Antibody Fv mutations against chorismate mutase

Target, chorismate mutase from Ignavibacteria (possibly a single domain): MLSVKKYEDIHKLSDEEKLLLLRKCRKRIDLFDKILVYILNKRTDVAVLIGRVKISLGQPIYSPDRERDVSEKINRSNKGPLSRESLDRIYERILDESRSTQKAESSKINAK

Starting Fv: VH: QVQLLESGAVLARPGTSVKISCKASGFDFTKYFIHWVKQRPGQGLEWIGGNTASLGDTMYDPKFQGRVTITADTSTSTVFMELSSLRSEDTAVYYCARIQTPYGGYWGQGTLVTVSS VL: DIQMTQSPSSLSASVGDRVTITCKASQDVWIPLSWYQQKPEKAPKSLIYYINRLYDGVPSRFSGSGSGTDYTLTISSLQPEDFATYYCLQGYMAPVTFGGGTKVEIK

The site comprises helical Ile55 to Leu57, the loop from Gly58 to Ser63, Pro64 just beyond it, and a helical face running from Arg99 to Asn110. Antibody residues are marked HC (heavy chain) or LC (light chain) and numbered sequentially along each chain; unmarked residues belong to the target. All structures and binding effects here, however plausible, are computed rather than measured. Each candidate is built on and compared with the running best, and its mutations carry forward only if it takes that place.

1. HC p.Thr52Val with HC p.Leu55Thr, both in CDR-H2, is predicted to destabilize the complex. HC Thr52 hydrogen bonds to Gln59, whereas valine, similar in shape but lacking the hydroxyl, only grazes it. HC Thr55 gives up the leucine's faint contact with Leu57 and Gln59. The lost hydrogen bond is the likelier cost.

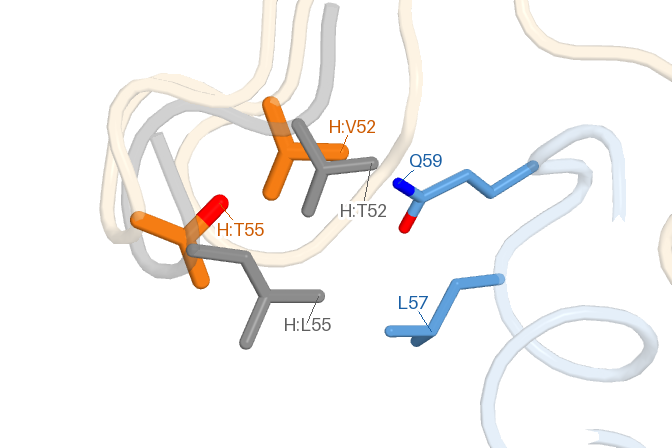
HC p.Thr52Val and HC p.Leu55Thr beside Leu57 and Gln59, with old side chains gray, new ones orange and target residues blue. Only one of the repeated predictions is pictured each time, with dashes for its possible hydrogen bonds; only those that persist from model to model count as bonds in the text.

2. The CDR-H1 pair HC p.Tyr32Asn and HC p.Phe33Thr is predicted to destabilize the complex. HC Thr33 keeps the main-chain hydrogen bond with Leu57 and adds another to that backbone, but loses the ring's packing on Gly58, Gln59 and Pro60. HC position 32 stays marginal. An extra polar contact apparently cannot replace aromatic cover of the loop.

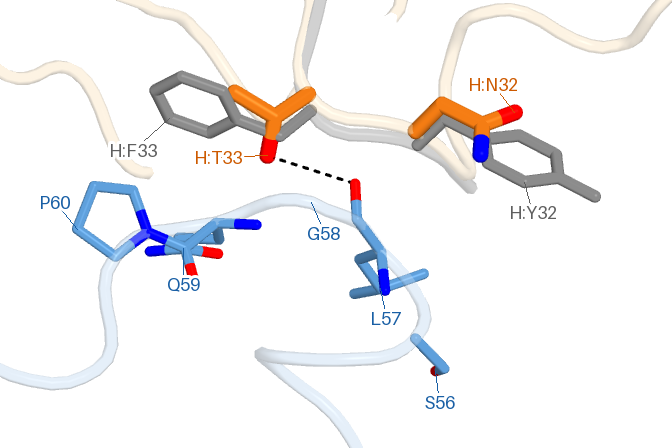
HC p.Phe33Thr and HC p.Tyr32Asn with target residues Ser56 to Pro60.

3. Together, HC p.Ser54Gly, LC p.Trp30Asp, LC p.Tyr92Trp and LC p.Val96Ala are predicted to stabilize the complex, and this candidate becomes the running best. In CDR-L1, LC Asp30 still lies against Lys103, now offering a complementary charge, and LC Asp28 gains packing and a backbone hydrogen bond there. In CDR-L3, LC Trp92 retains the main-chain bonds with Ile61 and Tyr62 and packs on both and on Lys103. LC Ile31 gains Ile109, while LC Ala96 leaves Pro60 and LC Arg53 loses its bond to the Asn110 backbone. HC position 54 makes no lasting contact either way. Better accommodation of Lys103 may explain the gain, though no mutation is isolated.

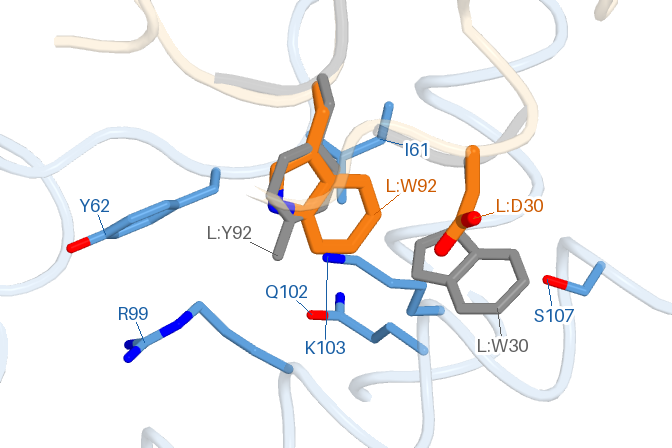
LC p.Tyr92Trp and LC p.Trp30Asp with Ile61, Tyr62, Arg99, Gln102, Lys103 and Ser107.

4. HC p.Phe33Arg plus LC p.Gly91Glu is predicted to destabilize the complex severely. No reliable binding geometry emerges, so the new contacts are unknown. Previously HC Phe33 covered Gly58 to Pro60, and LC Gly91 lay just beside Gln59 to Ile61. Long, charged side chains probably fit poorly against this uncharged stretch.

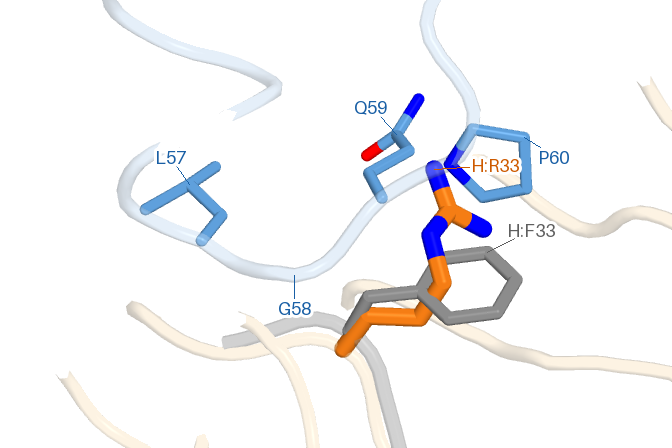
HC p.Phe33Arg laid onto the earlier design's pose, with Leu57 to Pro60.

5. With LC p.Asp30Leu and LC p.Pro32Leu, the prediction is strong destabilization. LC Leu30 still packs on Lys103 but has no charge to offer. LC Leu32 adds Ile55 to the proline's contact with Ile61, yet HC Gln100 loses Gly58, LC Ile31 loses Ser107, and LC Asn52 loses its hydrogen bond to Asn110. Both the missing charge and a repositioned CDR-L1 could contribute.

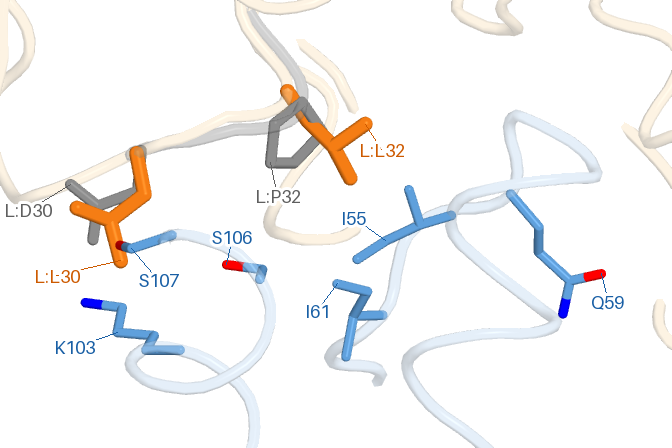
LC p.Asp30Leu and LC p.Pro32Leu with Ile55, Gln59, Ile61, Lys103, Ser106 and Ser107.

6. LC p.Trp92Tyr and LC p.Met93Lys leave predicted stability essentially unchanged, so the running best stands. LC Tyr92 keeps the tryptophan's main-chain bonds and packing, and LC Lys93 rests on Tyr62 as methionine did, presumably through its aliphatic stem. CDR-L1 sheds some packing on Ile61, Lys103 and Ile109 without evident net cost.

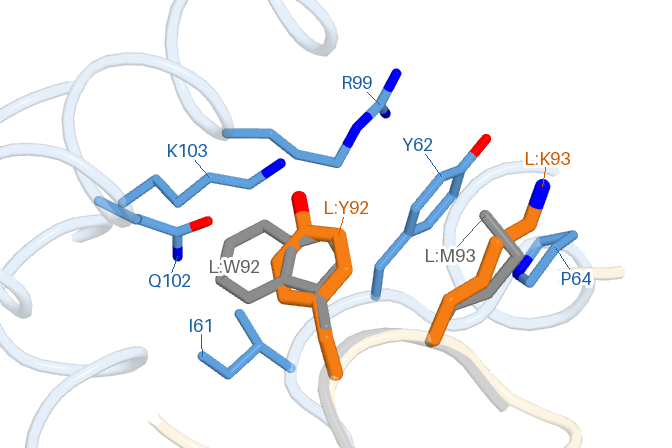
LC p.Trp92Tyr and LC p.Met93Lys with Ile61, Tyr62, Pro64, Arg99, Gln102 and Lys103.

7. A candidate carrying HC p.Lys31Arg, HC p.Leu55Met, LC p.Asp28Tyr and LC p.Asp30Gly is predicted to destabilize the complex. Both HC positions stay peripheral, brushing Leu57. LC Tyr28 packs on Lys103 without the former backbone hydrogen bond, LC Gly30 loses steady contact, and LC Arg53 no longer bonds to the Ile109 backbone. Removing both carboxylates near Lys103 is a plausible cause.

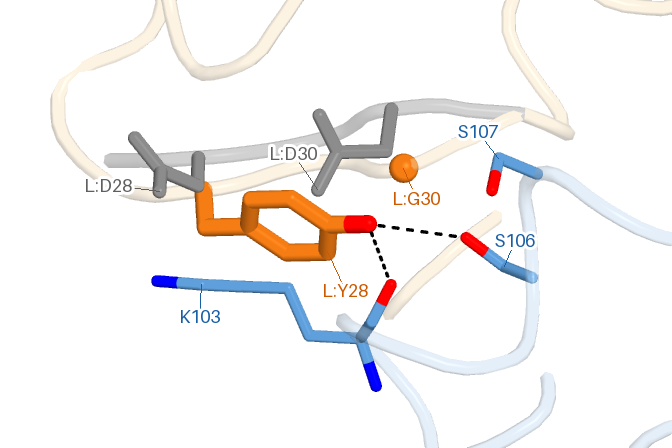
LC p.Asp28Tyr and LC p.Asp30Gly with Lys103, Ser106 and Ser107.

8. Combining HC p.Tyr32Trp, HC p.Thr101Tyr, LC p.Arg53Ile and LC p.Gly91Trp is predicted to destabilize the complex greatly. LC Trp91 gains packing on Ile55, Gly58 and Gln59, while HC Trp32 remains marginal. However, HC Tyr101 loses the threonine's bond to the Ser56 backbone, and nonpolar LC Ile53 in CDR-L2 forfeits the arginine's bonds to Ile109 and Asn110. LC Ala94 also leaves Pro60, suggesting that the bulk at LC position 91 displaces the loop.

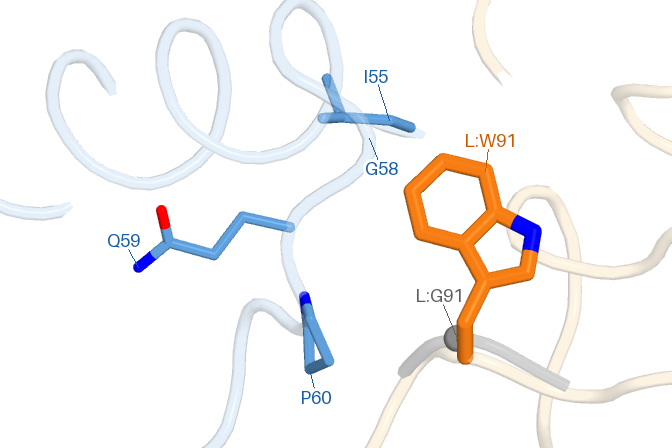
LC p.Gly91Trp with Ile55, Gly58, Gln59 and Pro60.

9. For HC p.Tyr32Glu with HC p.Phe33Asp, a large destabilization is predicted. The Fv cannot be placed with confidence. A tyrosine skimming Leu57 and the ring covering Gly58 to Pro60 both become carboxylates, which would be costly to bury there without a positive partner.

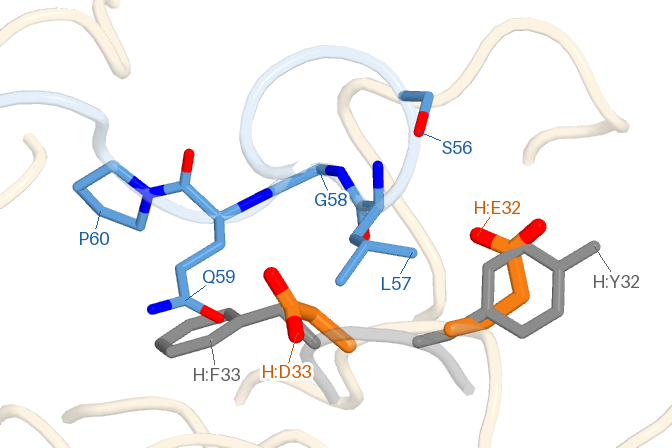
HC p.Phe33Asp and HC p.Tyr32Glu laid onto the earlier design's pose, with Ser56 to Pro60.

10. HC p.Leu55Phe, HC p.Asp57Pro, LC p.Asp28Phe and LC p.Tyr50Asp are jointly predicted to destabilize the complex. HC Phe55 now packs on Leu57, but HC Pro57 cannot reproduce the aspartate's hydrogen bond to Gln59, and HC Thr52 loses its own. LC Phe28 hardly reaches Lys103. LC Asp50 gives up the tyrosine's packing on Ile55 and Ile109 and its bonds with Ile55 and Asn110. New contacts with Ile55 and Ile61 elsewhere apparently fail to compensate.

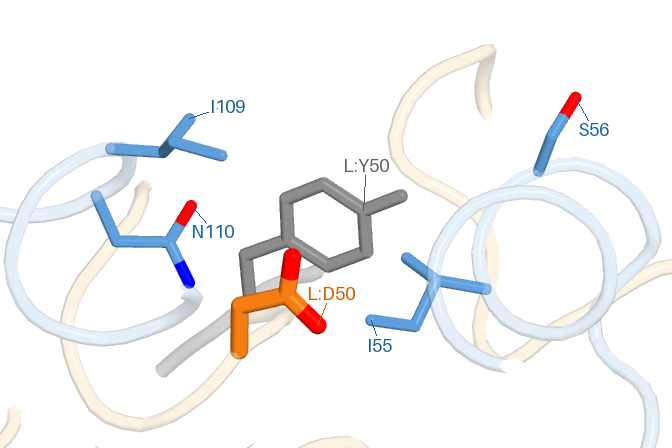
LC p.Tyr50Asp with Ile55, Ser56, Ile109 and Asn110.

11. HC p.Thr101Asn with LC p.Ala94Ser is predicted to be roughly neutral and is not retained. HC Asn101 in CDR-H3 loses the hydrogen bond to the Ser56 backbone, which therefore seems dispensable. LC Ser94, still small, preserves alanine's packing on Pro60 and its main-chain bond with Tyr62.

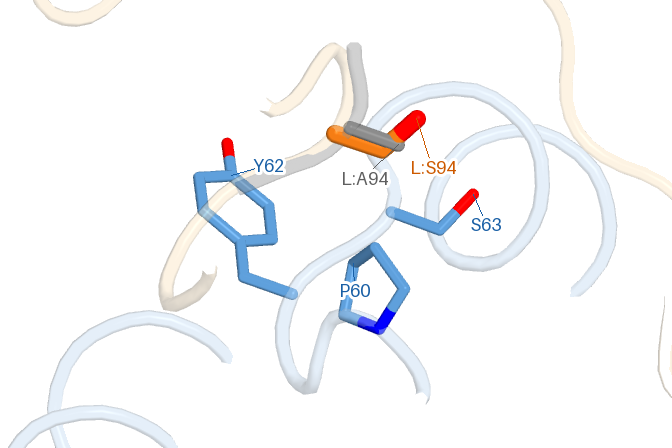
LC p.Ala94Ser with Pro60, Tyr62 and Ser63.

12. HC p.Leu55Thr and LC p.Met93Lys are predicted to stabilize the complex, giving a new running best. HC Thr55 drops faint contacts with Leu57 and Gln59, and LC Lys93 packs on Tyr62 as methionine did. These contacts do not explain the gain. The result does suggest that the partner mutations, HC p.Thr52Val and LC p.Trp92Tyr, held back candidates 1 and 6.

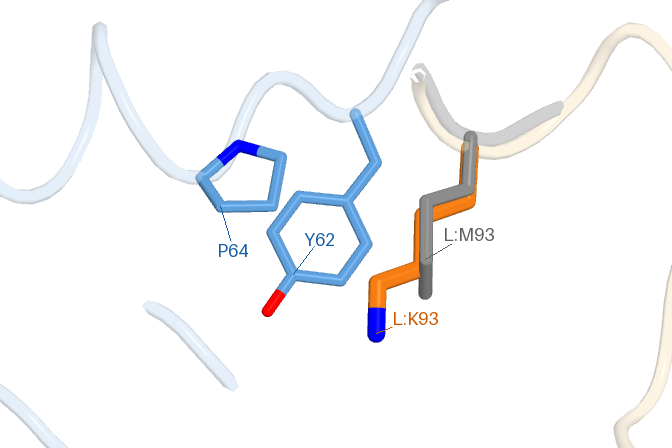
LC p.Met93Lys with Tyr62 and Pro64.

13. Introducing HC p.Gln100Met and LC p.Asp30Trp is predicted to destabilize the complex. Both keep their packing partners, Gly58 and Lys103 respectively. However, LC Asp28 loses its hold on Lys103, and LC Asn52 its bond to Asn110. This reverses part of the gain in contacts seen in candidate 3, suggesting that tryptophan at LC position 30 hinders the neighboring aspartate.

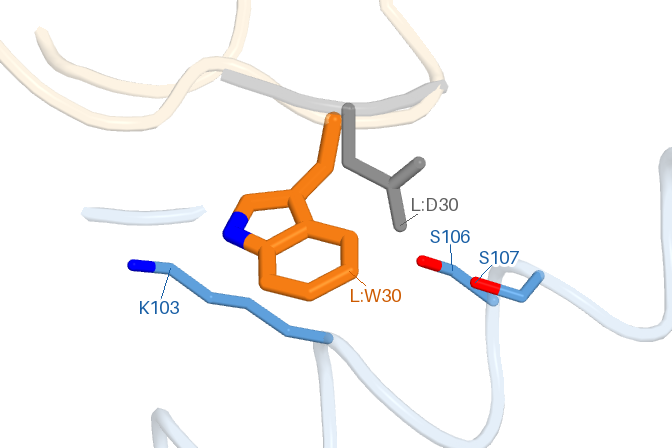
LC p.Asp30Trp with Lys103, Ser106 and Ser107.

14. HC p.Tyr103Glu with LC p.Pro32Phe is predicted to stabilize the complex and becomes the running best. LC Phe32 extends the proline's Ile61 contact to Ile55 and Ser106, bridging the loop and both helices. HC Glu103 gives up only a glancing contact with Ser56. LC Asp30 gains a hydrogen bond to Ser106, LC Lys93 reaches Pro64, and HC Thr52 packs on Leu57. The HC Thr101 bond to Ser56 disappears, along with some packing on Gly58 and Lys103. The ring plausibly drives the gain; leucine in candidate 5 did not reach Ser106 and came without LC Asp30.

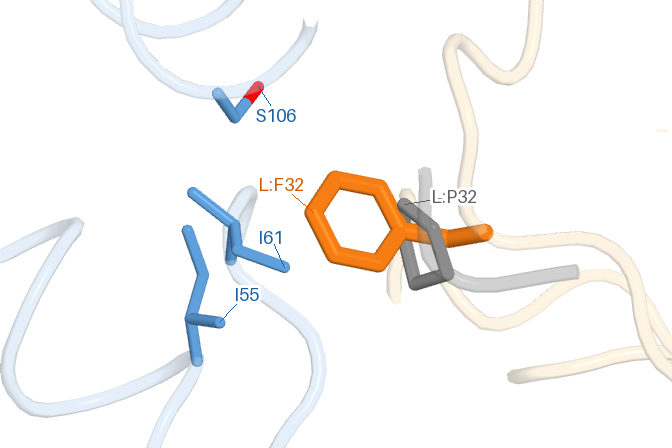
LC p.Pro32Phe with Ile55, Ile61 and Ser106.

15. Destabilization is predicted for LC p.Tyr50Ile with LC p.Gly91Met. LC Ile50 keeps the backbone hydrogen bond to Asn110 but loses the ring's packing on Ile109. LC Met91 packs on Gly58, which HC Gln100 vacates, so the added side chain may merely displace an existing contact. HC Thr52 leaves Leu57, and LC Asp30 switches from Ser106 to Ser107.

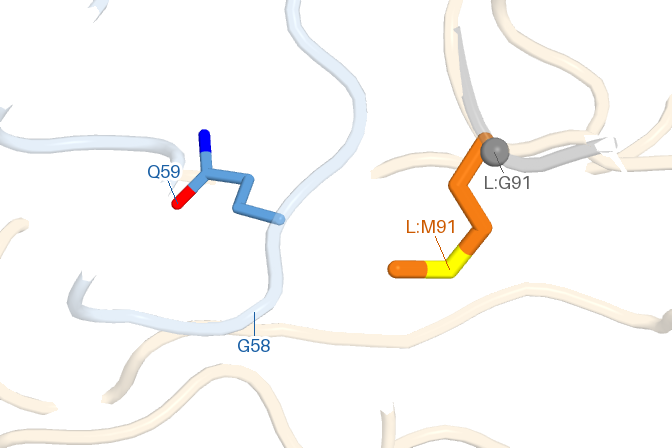
LC p.Gly91Met with Gly58 and Gln59.

16. The set HC p.Ile99Pro, HC p.Gln100Met, LC p.Asp30Trp and LC p.Trp92Tyr is predicted to destabilize the complex. Both HC positions loosen from Gly58. LC Trp30 spreads over Ile61, Arg99, Gln102 and Lys103 but lacks the aspartate's bond to Ser106, while LC Tyr92 relinquishes Arg99 and Lys103. Hydrogen bonds from LC Asp28 to Lys103 and LC Arg53 to Asn110 also go. Broader packing seems a poor trade for these polar contacts.

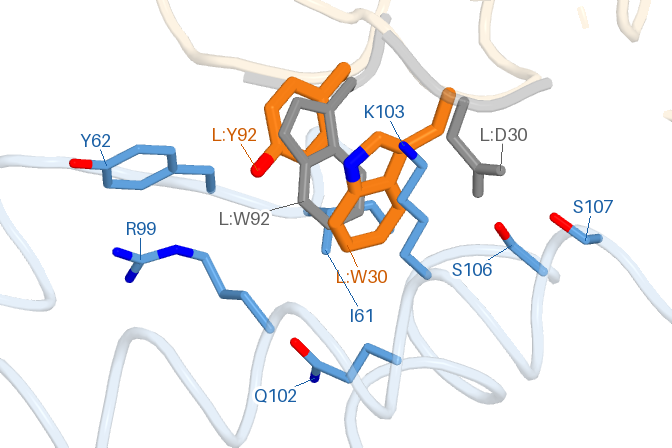
LC p.Trp92Tyr and LC p.Asp30Trp with Ile61, Tyr62, Arg99, Gln102, Lys103, Ser106 and Ser107.

17. HC p.Thr52Met, LC p.Asp30Gln, LC p.Ile31Leu and LC p.Lys93Tyr together are predicted to destabilize the complex sharply. HC Met52 keeps Leu57 but loses the Gln59 hydrogen bond. Neutral LC Gln30 leaves Lys103 and Ser106 to bond with Ser107. LC Leu31 trades Ile109 for Ile55 and Ser106, and LC Tyr93 trades Pro64 for packing and a hydrogen bond with Lys103. LC Phe32 loses Ser106, and LC Tyr50 loses Ile109. The disrupted contacts with Gln59 and the helical face probably outweigh the new ones.

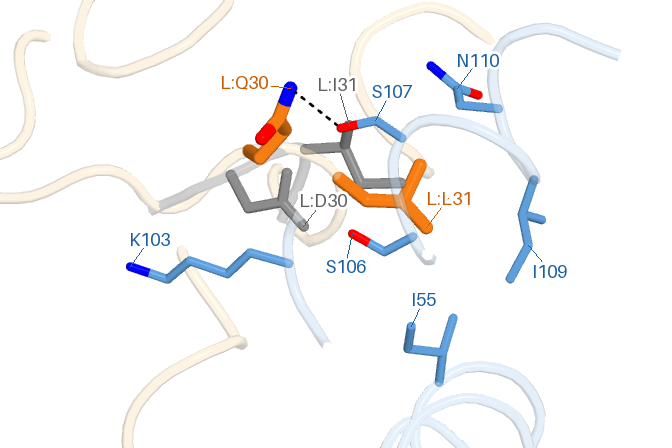
LC p.Ile31Leu and LC p.Asp30Gln with Ile55, Lys103, Ser106, Ser107, Ile109 and Asn110.

Candidate 14 is the best overall, with a confidently modelled interface and a complex predicted to be far more stable than the starting one. It carries HC p.Ser54Gly, HC p.Leu55Thr, HC p.Tyr103Glu, LC p.Trp30Asp, LC p.Pro32Phe, LC p.Tyr92Trp, LC p.Met93Lys and LC p.Val96Ala.

Final Fv: VH: QVQLLESGAVLARPGTSVKISCKASGFDFTKYFIHWVKQRPGQGLEWIGGNTAGTGDTMYDPKFQGRVTITADTSTSTVFMELSSLRSEDTAVYYCARIQTPEGGYWGQGTLVTVSS VL: DIQMTQSPSSLSASVGDRVTITCKASQDVDIFLSWYQQKPEKAPKSLIYYINRLYDGVPSRFSGSGSGTDYTLTISSLQPEDFATYYCLQGWKAPATFGGGTKVEIK

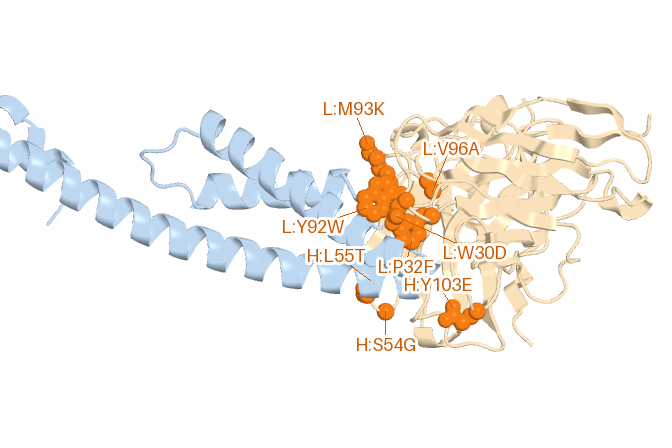
The whole final complex, with the target pale blue, the binder pale orange and side chains that differ from the start as orange spheres.

Since mutations always come in groups, individual preferences are inferences. Along the target loop, the predictions favor aromatic HC Phe33 over Gln59 and Pro60, with HC Thr52 and HC Asp57 hydrogen bonding to Gln59 and HC His35 to the Gly58 backbone. CDR-L3 pairs its main chain with Ile61 and Tyr62, using an aromatic at LC position 92, preferably tryptophan, and a small residue at LC position 94. LC Lys93 lies along Tyr62 and Pro64.

On the helical face, the predictions favor acidic residues near Lys103: LC Asp28 forms a salt bridge with it, and LC Asp30 packs against it while bonding to Ser106. LC Phe32 spans Ile55, Ile61 and Ser106. LC Ile31 and LC Tyr50 supply hydrophobic packing on Ile109, and LC Arg53 donates hydrogen bonds to Ile109 and Asn110.

The predictions disfavor small or charged replacements for HC Phe33, larger residues in place of LC Gly91, loss of the CDR-L1 aspartates or the LC Tyr50 ring, and hydrophobic substitutions that sacrifice the hydrogen bonds to Gln59.